User: Which surface does this antibody Fv cover on its target, a DeoR-like helix-turn-helix domain-containing protein from Eubacteriales?

Target: MQEEKAIPLNKEVAKETSNQKKLSDREQAIYNLICENKHLTVEQVMAEFDISRATVFKDYAKIKKITGAVYDKNESVWKI

Starting design: VH: QVQLQQSGAELMKPGASVKISCKSTGYDEDDDFFEWIKQRPGHGLEWIGEIDPEFDFENYNEKFKGKATFTADTSSNTAYMQLSSLTFEDSAVYYCAREDEDDDFPAYDYWGQGTSVTVSS VL: DIVMTQSPSSLSASLGGRVTITCKASQDVKKELGWYQHRPGKGPRLLIHYSSRLDPGIPSRFSGGGSGRDYSFNISNLEPEDIATYYCLQAYNLLTFGGGTKLEIK

Here is the predicted structure of the unmutated complex.
């Protein structure tokens, strides 16, 4: 594990979300954070998972493709 | 083979607007940003900003807000940058770039050939 | 915004020689730093990403390293095709180029 804080997804959360197929453990954890806080910022995700801004947006794109969740930049809020 | 093909050179007058295109081919997934970079003669590379066409999300270098506007057409995998209210300082070569589909770390392997914009009275 | 301070702004060196270029970030960029070559009339070319990883096809005489805020780039055994301007680029949060280093070979 090259990135120090690539914290594995909570196993209970990962088990629930493995039914959605294709989301990685990190992508699923980000989606769960989005569901808990619809004002989640990119910077908060970067810090939580110790990943670059570009990596966060790659994860966001996969989350959008699988779950339909999108960020409304005009209201600064996620729509699930 | 991934390729970024930019539109041709532009000779423009001060005060005009110009729109530069960057067409991406050979990309298996279209979930990466198109990056836009400016190179003025005698100056270094400057990041102008980026657009994620899949997410319809844009980030601008503060210096270029109001100067540059990004759009994209996902059906043709083409990104666009419009430069408005052109001045002589906008004379430059403009590049688009995208990272490799390998998601490990940002690596901008793919660059367009550049679009020369010359602003002359 | 993250500022990248690149040094030196220009270099002159001999064929077969060695040069070192540095970049200092205004904050920790977590090794999300690459080195790019820009020859006149060509588009920029990625040489090194993630501080020290050679991009495929790039000769091993190019090398990089560093972490945190402090990064370095080296070219050994200089060849005529190495005449170019070299840039660091941080890609941790948005993108910021260093000011560039123009390399001449005498």
């Amino acid at each position: 594990m090259q990135e120090e804080k690539a914290i594995p997804l909570n196993k209970e959360v990962a088990k629930e979300t493995s039914n959605q197929k294709k989301l990685s453990d990190r992508e699923q954890a980000i989606y769960n954070l989005i569901c808990e806080n619809k004002h989640l910022t990119v910077e908060q995700v970067m810090a939580e998972f110790d990943i670059s801004r570009a990596t966060v947006f790659k994860d966001y794109a996969k989350i959008k493709k699988i779950t339909g969740a999108v960020y409304d930049k005009n209201e600064s809020v996620w729509k699930i | 083979q991934v390729q970024l093909q930019q539109s041709g050179a532009e000779l423009m007058k001060p005060g005009a607007s110009v729109k530069i295109s960057c067409k991406s081919t050979g990309y298996d997934e279209d979930d990466d940003f198109f990056e836009w970079i400016k190179q003025r003669p005698g100056h270094g590379l400057e990041w102008i900003g980026e657009i994620d066409p899949e997410f319809d999300f844009e980030n601008y270098n503060e210096k270029f807000k109001g100067k540059a506007t990004f759009t994209a057409d996902t059906s043709s995998n083409t990104a666009y940058m419009q430069l408005s209210s052109l001045t002589f300082e906008d004379s430059a070569v403009y590049y688009c770039a995208r990272e490799d589909e390998d998601d490990d770390f940002p690596a901008y392997d793919y660059w367009g050939q550049g679009t020369s914009v010359t602003v002359s009275s | 915004d993250i500022v990248m301070t690149q040094s030196p702004s220009s270099l002159s060196a001999s064929l077969g020689g060695r040069v070192t270029i540095t970049c200092k970030a205004s904050q920790d960029v977590k090794k999300e730093l690459g080195w790019y070559q820009h020859r006149p009339g060509k588009g920029p070319r990625l040489l090194i990403h993630y501080s020290s990883r050679l991009d495929p096809g790039i000769p091993s005489r190019f090398s990089g390293g560093g972490s945190g805020r402090d990064y370095s780039f080296n070219i050994s055994n200089l060849e005529p095709e190495d005449i170019a301007t070299y840039y660091c680029l941080q890609a941790y949060n948005l993108l910021t180029f260093g000011g560039g280093t123009k390399l001449e070979i005498k």

Expert: It covers a largely helical surface. VL meets target Met46 and the stretch from Asp50 to Arg53, while VH covers target Phe57, Tyr60 and the surrounding Lys58, Lys64, Lys65 and Lys73. Numbering runs sequentially along each chain, not by an antibody scheme. All structures and binding changes here are computed predictions, not observations.

User: Summarise the binding consequence of VL D55E.

Expert: Predicted binding is unaltered. Neither aspartate nor the longer glutamate at this CDR-L2 position keeps in contact with the target. The pose moves and VH Phe57 picks up target Tyr71, to no evident benefit. The starting design remains the parent sequence, the one on which substitutions are made.

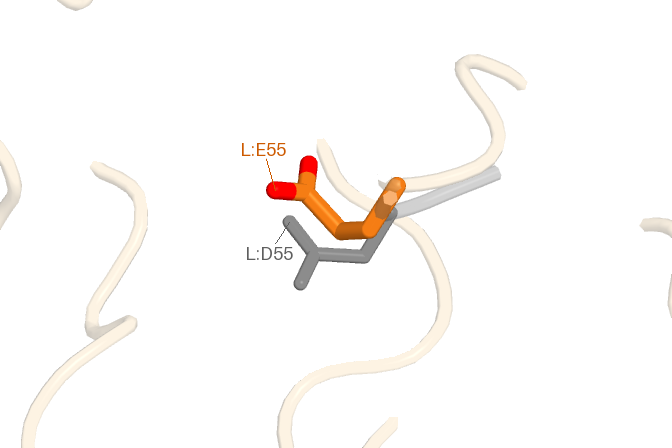
VL D55E is shown with the old side chain gray and the new one orange; target residues, otherwise blue, are too distant to appear. Only one of the repeated predictions is pictured each time, with dashes for its possible hydrogen bonds; only those that persist from model to model count as bonds in the text.

User: Is binding lost with VH D103N/VL R53N?

Expert: No, it's predicted to be preserved. VH residue 103, in CDR-H3, only grazes target Lys58 whether charged or neutral, and VL residue 53, in CDR-L2, has no lasting contact in either form. In an adjusted pose, VH Phe55 reaches target Ala61 and VH Asp56 forms a salt bridge with target Lys73, but the pair brings no net gain and is not kept.

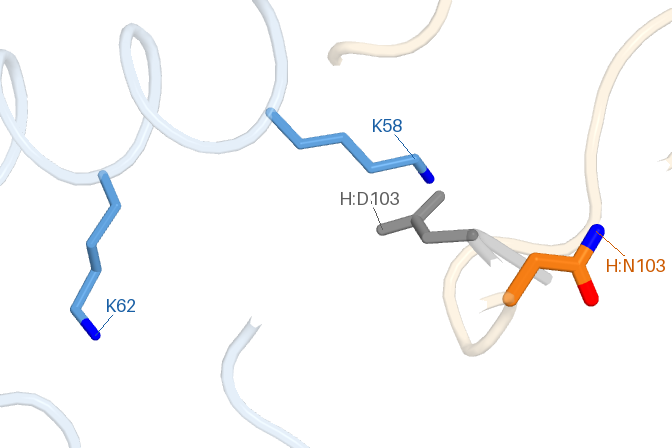
VH D103N is shown with target Lys58 and Lys62.

User: Would VL A91S/Y92I bind any differently from the parent sequence?

Expert: Yes, more weakly, by prediction. In the parent's CDR-L3, Ala91 merely brushes target Ser52, but VL Tyr92 lies against target Met46, Ile51 and Ser52 and shares a backbone hydrogen bond with target Arg53. The design has no reliable pose, so its new contacts are unknown. Losing the aromatic ring is a plausible cause, though this pair cannot separate the substitutions. Both are dropped.

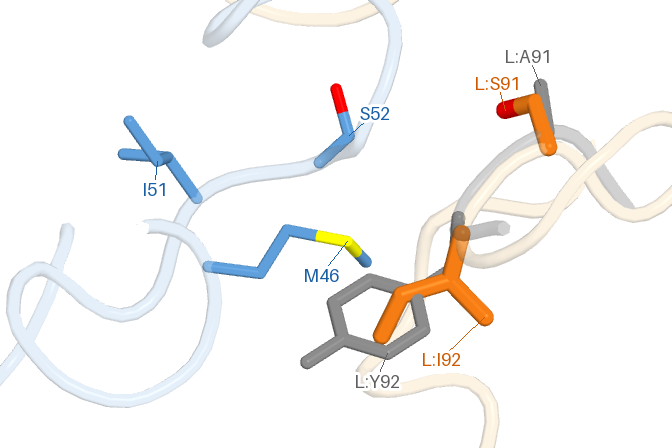
VL A91S/Y92I is laid onto the parent's pose beside target Met46, Ile51 and Ser52.

User: How does VH E54K look for binding?

Expert: Unremarkable, with modelled binding unchanged. The CDR-H2 glutamate rests against target Lys65, and lysine puts a like charge there. As the binder repositions, VH Phe55 gains packing with target Ala61 and VL Lys30 with target Asp50, which may offset any repulsion. The parent sequence stands.

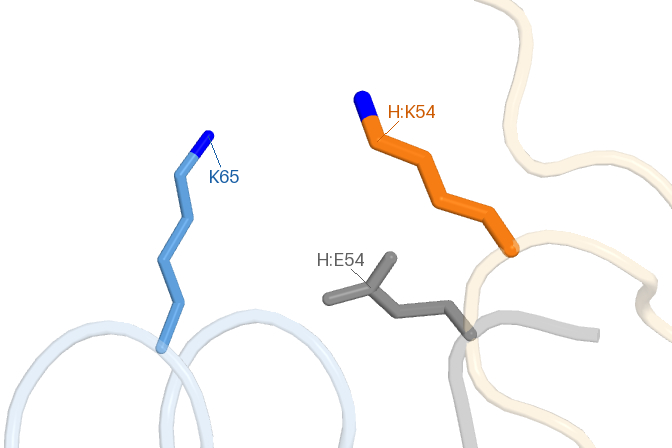
VH E54K is shown beside target Lys65.

User: Categorise VL L94M: affinity-enhancing, affinity-reducing or affinity-neutral.

Expert: Affinity-neutral, as computed. Leucine at this CDR-L3 position sits against target Arg53, whereas the more flexible methionine hardly meets it. VH Phe55 gains contact with target Ala61. Close packing from VL position 94 seems dispensable here, but methionine offers no advantage, so leucine stays.

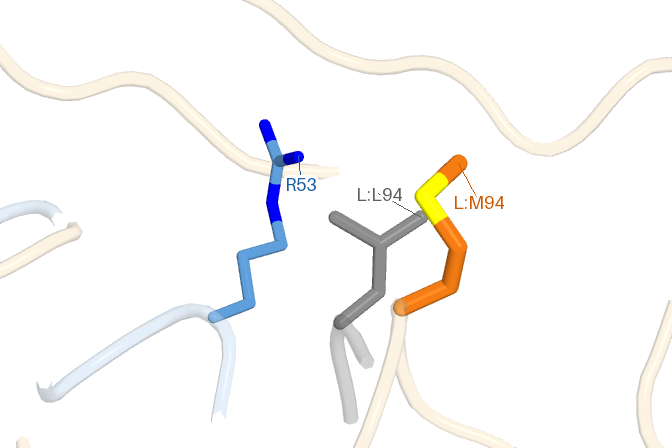
VL L94M is shown beside target Arg53.

User: Explain how VL Y92I alone changes binding.

Expert: It erodes predicted binding. Again no trustworthy pose emerges, so this substitution is harmful even without VL A91S. A compact, branched isoleucine probably cannot replace the broad ring spanning target Met46, Ile51 and Ser52, hydrophobic though it is. Tyrosine is retained.

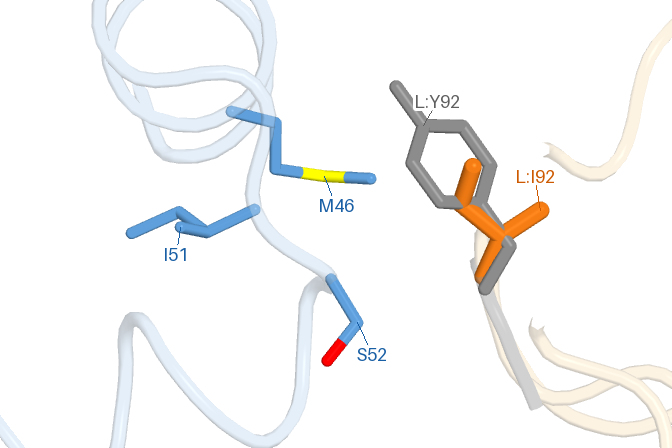
VL Y92I is laid onto the parent's pose with target Met46, Ile51 and Ser52.

User: Summarise the binding consequence of VH F57Y/VL Y92W/VL L94I.

Expert: Predicted binding is greatly enhanced, and this becomes the parent sequence. VL Trp92 spreads its larger ring over target Asp50, Ile51 and Ser52, without the tyrosine's contact with target Met46 or backbone bond to Arg53. VL Ile94 only skims target Arg53, where leucine packs. In CDR-H2, VH Tyr57 keeps the contact with target Phe57 but gives up target Lys73.

The binder also settles differently, adding salt bridges from VH Glu50 to target Arg53 and from VH Glu54 to target Lys64, while VH Asp52 meets target Phe57. The broader ring and new charge pairs may both help, but no single substitution can take the credit.

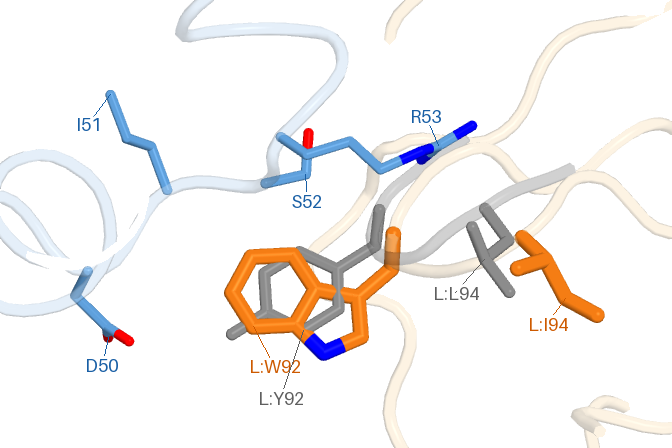
VL Y92W/L94I is shown with target Asp50, Ile51, Ser52 and Arg53, the old binder laid onto the new pose.

User: Is binding lost with VL A91T?

Expert: Yes, computed binding declines. The CDR-L3 alanine lightly touches target Ser52, Arg53 and Ala54, and threonine keeps faint contact with Ser52 and Ala54. VH Glu101 even gains a backbone hydrogen bond with target Lys58, so the contacts don't readily explain the decline. Alanine stays.

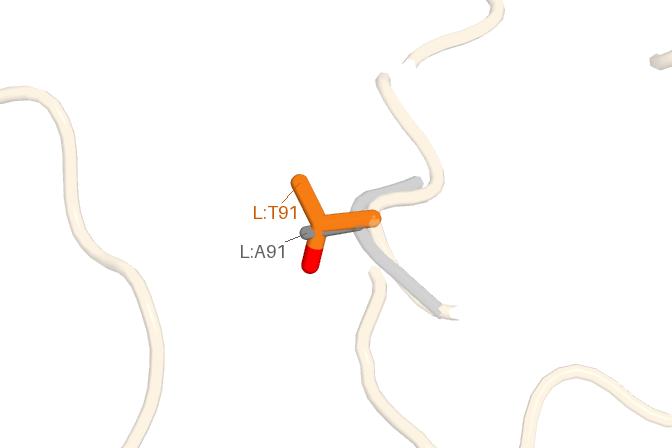
VL A91T is shown with no target residue near enough to draw.

User: Would VH F105Q bind any differently from the parent sequence?

Expert: Yes, far more weakly in the prediction, so it is discarded. The CDR-H3 phenylalanine grazes target Arg26, Thr55 and Lys58, while glutamine holds no stable contact. The pose changes, VH Asp52 leaves target Phe57, and VL Glu32 loses its hydrogen bonds to target Ser52 and Thr55. The ring may brace the binding loops in a way that a flexible, polar side chain cannot.

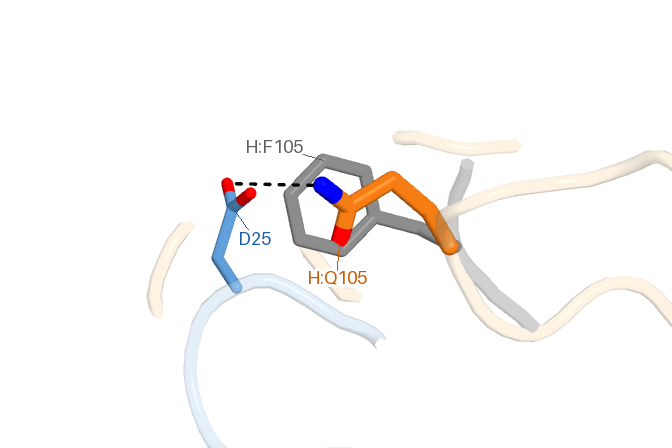
VH F105Q is shown with target Asp25, the old binder laid onto the new pose.

User: How does VH E29Y look for binding?

Expert: Unremarkable, with binding expected to stay about level. The CDR-H1 glutamate just reaches target Lys65, and tyrosine finds no regular partner. In the altered pose, VH Tyr57 hydrogen-bonds to target Arg53, and VL Trp92 gains target Met46 and the backbone bond to Arg53. In exchange, VH Asp52, Glu54 and Phe55 lose their respective links to target Phe57, Lys64 and Tyr71. The changes appear to cancel, and the substitution is not kept.

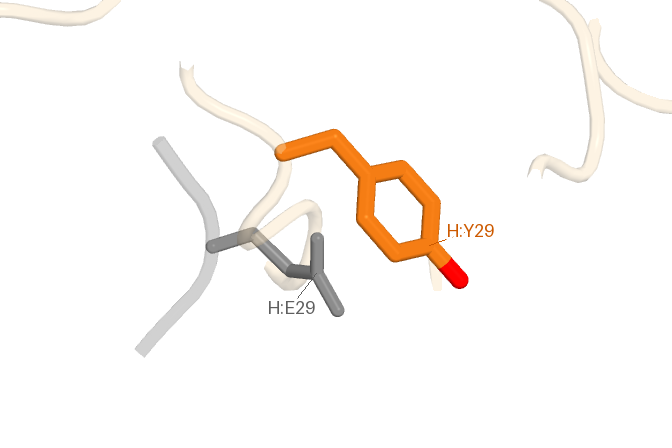
VH E29Y is shown with the old binder laid onto the new pose and no target residue in range.

User: Categorise VL L95F: affinity-enhancing, affinity-reducing or affinity-neutral.

Expert: Strongly affinity-reducing, as modelled. The CDR-L3 leucine has only a glancing contact with target Arg53, and phenylalanine has none that lasts. The binder shifts, breaking the VL Glu32 hydrogen bonds to target Ser52 and Thr55 and parting VH Asp52 from target Phe57. The extra bulk perhaps disturbs how the loops fit together. Leucine is retained.

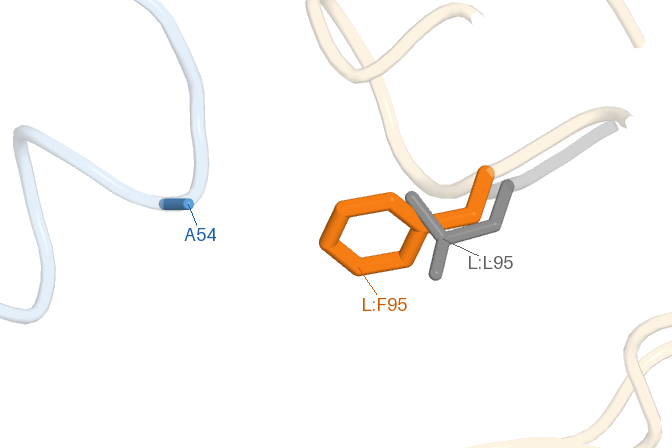
VL L95F is shown with target Ala54, the old binder laid onto the new pose.

User: Explain briefly how VH D104T changes binding.

Expert: It weakens predicted binding. The CDR-H3 aspartate makes a backbone hydrogen bond with target Arg26, whereas threonine leans on target Ser24. The resulting pose lacks the VH Glu50 salt bridge to target Arg53, the VH Asp52 contact with target Phe57 and the VL Glu32 bond to target Ser52. Aspartate may help seat the loop, and it stays.

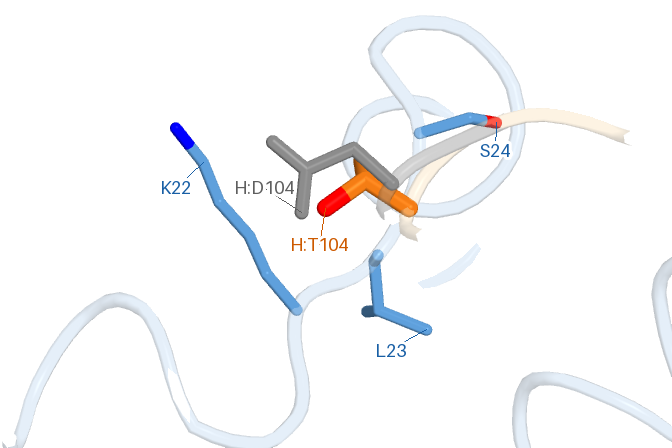
VH D104T is shown with target Lys22, Leu23 and Ser24, the old binder laid onto the new pose.

User: Summarise the binding consequence of VH F33L.

Expert: Computed binding is reduced. Both side chains at this CDR-H1 position press against target Phe57, so the contacts alone don't account for it. One aromatic ring may simply fit another better than leucine does. The parent sequence is unchanged.

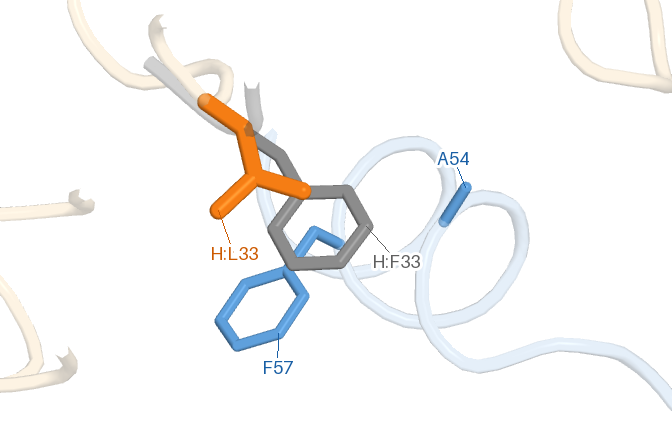
VH F33L is shown with target Ala54 and Phe57.

User: Is binding lost with VH D32N?

Expert: No, a gain is predicted, and this becomes the parent sequence. Although the CDR-H1 aspartate pairs with target Lys58 in the starting design, it has no persistent contact in the parent, and neither does asparagine. Elsewhere, VH Asp30 gains packing with target Lys64 and VH Phe33 with target Ala54. The effect looks indirect: removing a charge from a very acidic loop may let it settle better.

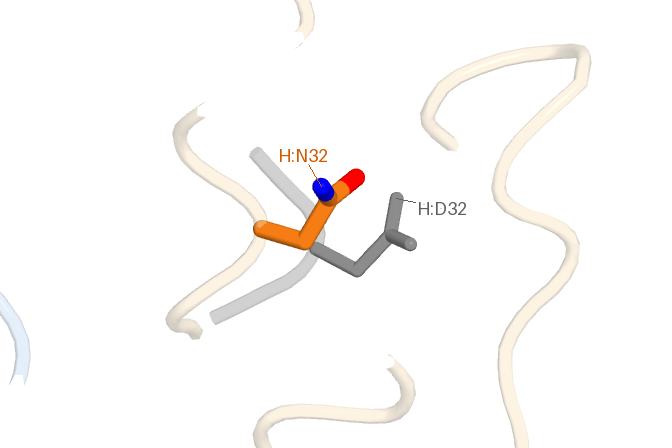
VH D32N is shown with no target residue close enough to include.

User: Would VH D52F/F55L bind any differently from the parent sequence?

Expert: Yes, more strongly by prediction, and both CDR-H2 substitutions are kept. Where VH Asp52 meets only target Phe57, phenylalanine covers target Phe57, Lys58 and Ala61. VH Leu55 keeps the old ring's contacts with target Phe57 and Tyr60 and adds Ala61, but gives up Lys64, Tyr71 and Trp78.

In the new pose, VH Asn32 meets target Lys58, VH Glu54 makes a backbone hydrogen bond with target Lys64, and VH Tyr57 hydrogen-bonds to target Arg53. VH Asp28 loses its packing and salt bridge with target Lys65, and VH Asp30 leaves target Lys64. A ring plausibly suits this nonpolar patch better than a carboxylate does, though neither substitution is assessed alone.

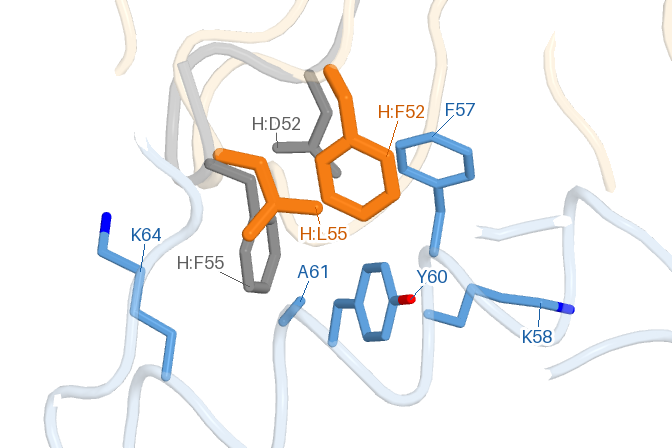
VH D52F/F55L is shown with target Phe57, Lys58, Tyr60, Ala61 and Lys64, the old binder laid onto the new pose.

User: Which design is best overall?

Expert: The one carrying VH D32N/D52F/F55L/F57Y and VL Y92W/L94I. It is predicted to bind far better than the starting design, with a confidently modelled interface.

Final design: VH: QVQLQQSGAELMKPGASVKISCKSTGYDEDDNFFEWIKQRPGHGLEWIGEIFPELDYENYNEKFKGKATFTADTSSNTAYMQLSSLTFEDSAVYYCAREDEDDDFPAYDYWGQGTSVTVSS VL: DIVMTQSPSSLSASLGGRVTITCKASQDVKKELGWYQHRPGKGPRLLIHYSSRLDPGIPSRFSGGGSGRDYSFNISNLEPEDIATYYCLQAWNILTFGGGTKLEIK

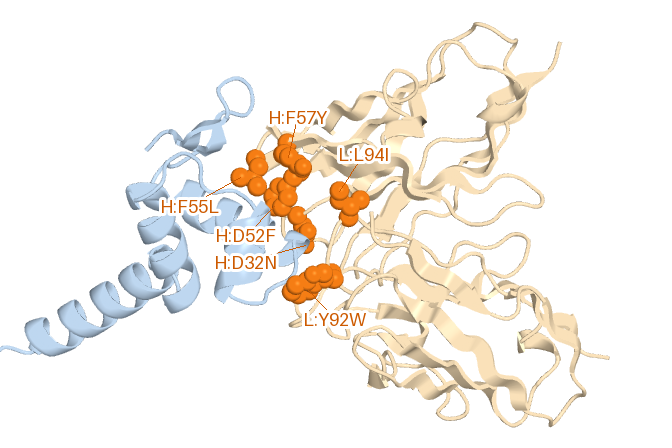
The whole final complex is shown with the target pale blue, the binder pale orange and side chains that differ from the start as orange spheres.

User: What does this target want from a binder?

Expert: The predictions favor aromatic cover on two patches. Target Met46 and Asp50 to Ser52 take a broad ring at VL 92, tryptophan in the best design. The helix face around target Phe57 takes VH Phe33, Phe52 and Tyr57, with VH Leu55 alongside, though the last three, like VL Trp92, arrive only in combined substitutions.

Around those patches, the favored design pairs opposite charges: VH Glu50 with target Arg53, VH Glu99 with target Lys58, and VL Lys30 with target Asp50. Acidic residues are not needed everywhere, since neutral asparagine is preferred at VH 32 and charge reversal at VH 54 is tolerated in the starting design.

The predictions disfavor isoleucine at VL 92, leucine at VH 33 and threonine in place of VH Asp104. They also favor keeping VH Phe105, VL Ala91 and VL Leu95: these scarcely touch the target, yet glutamine at the first and bulkier side chains at the others all cost predicted binding.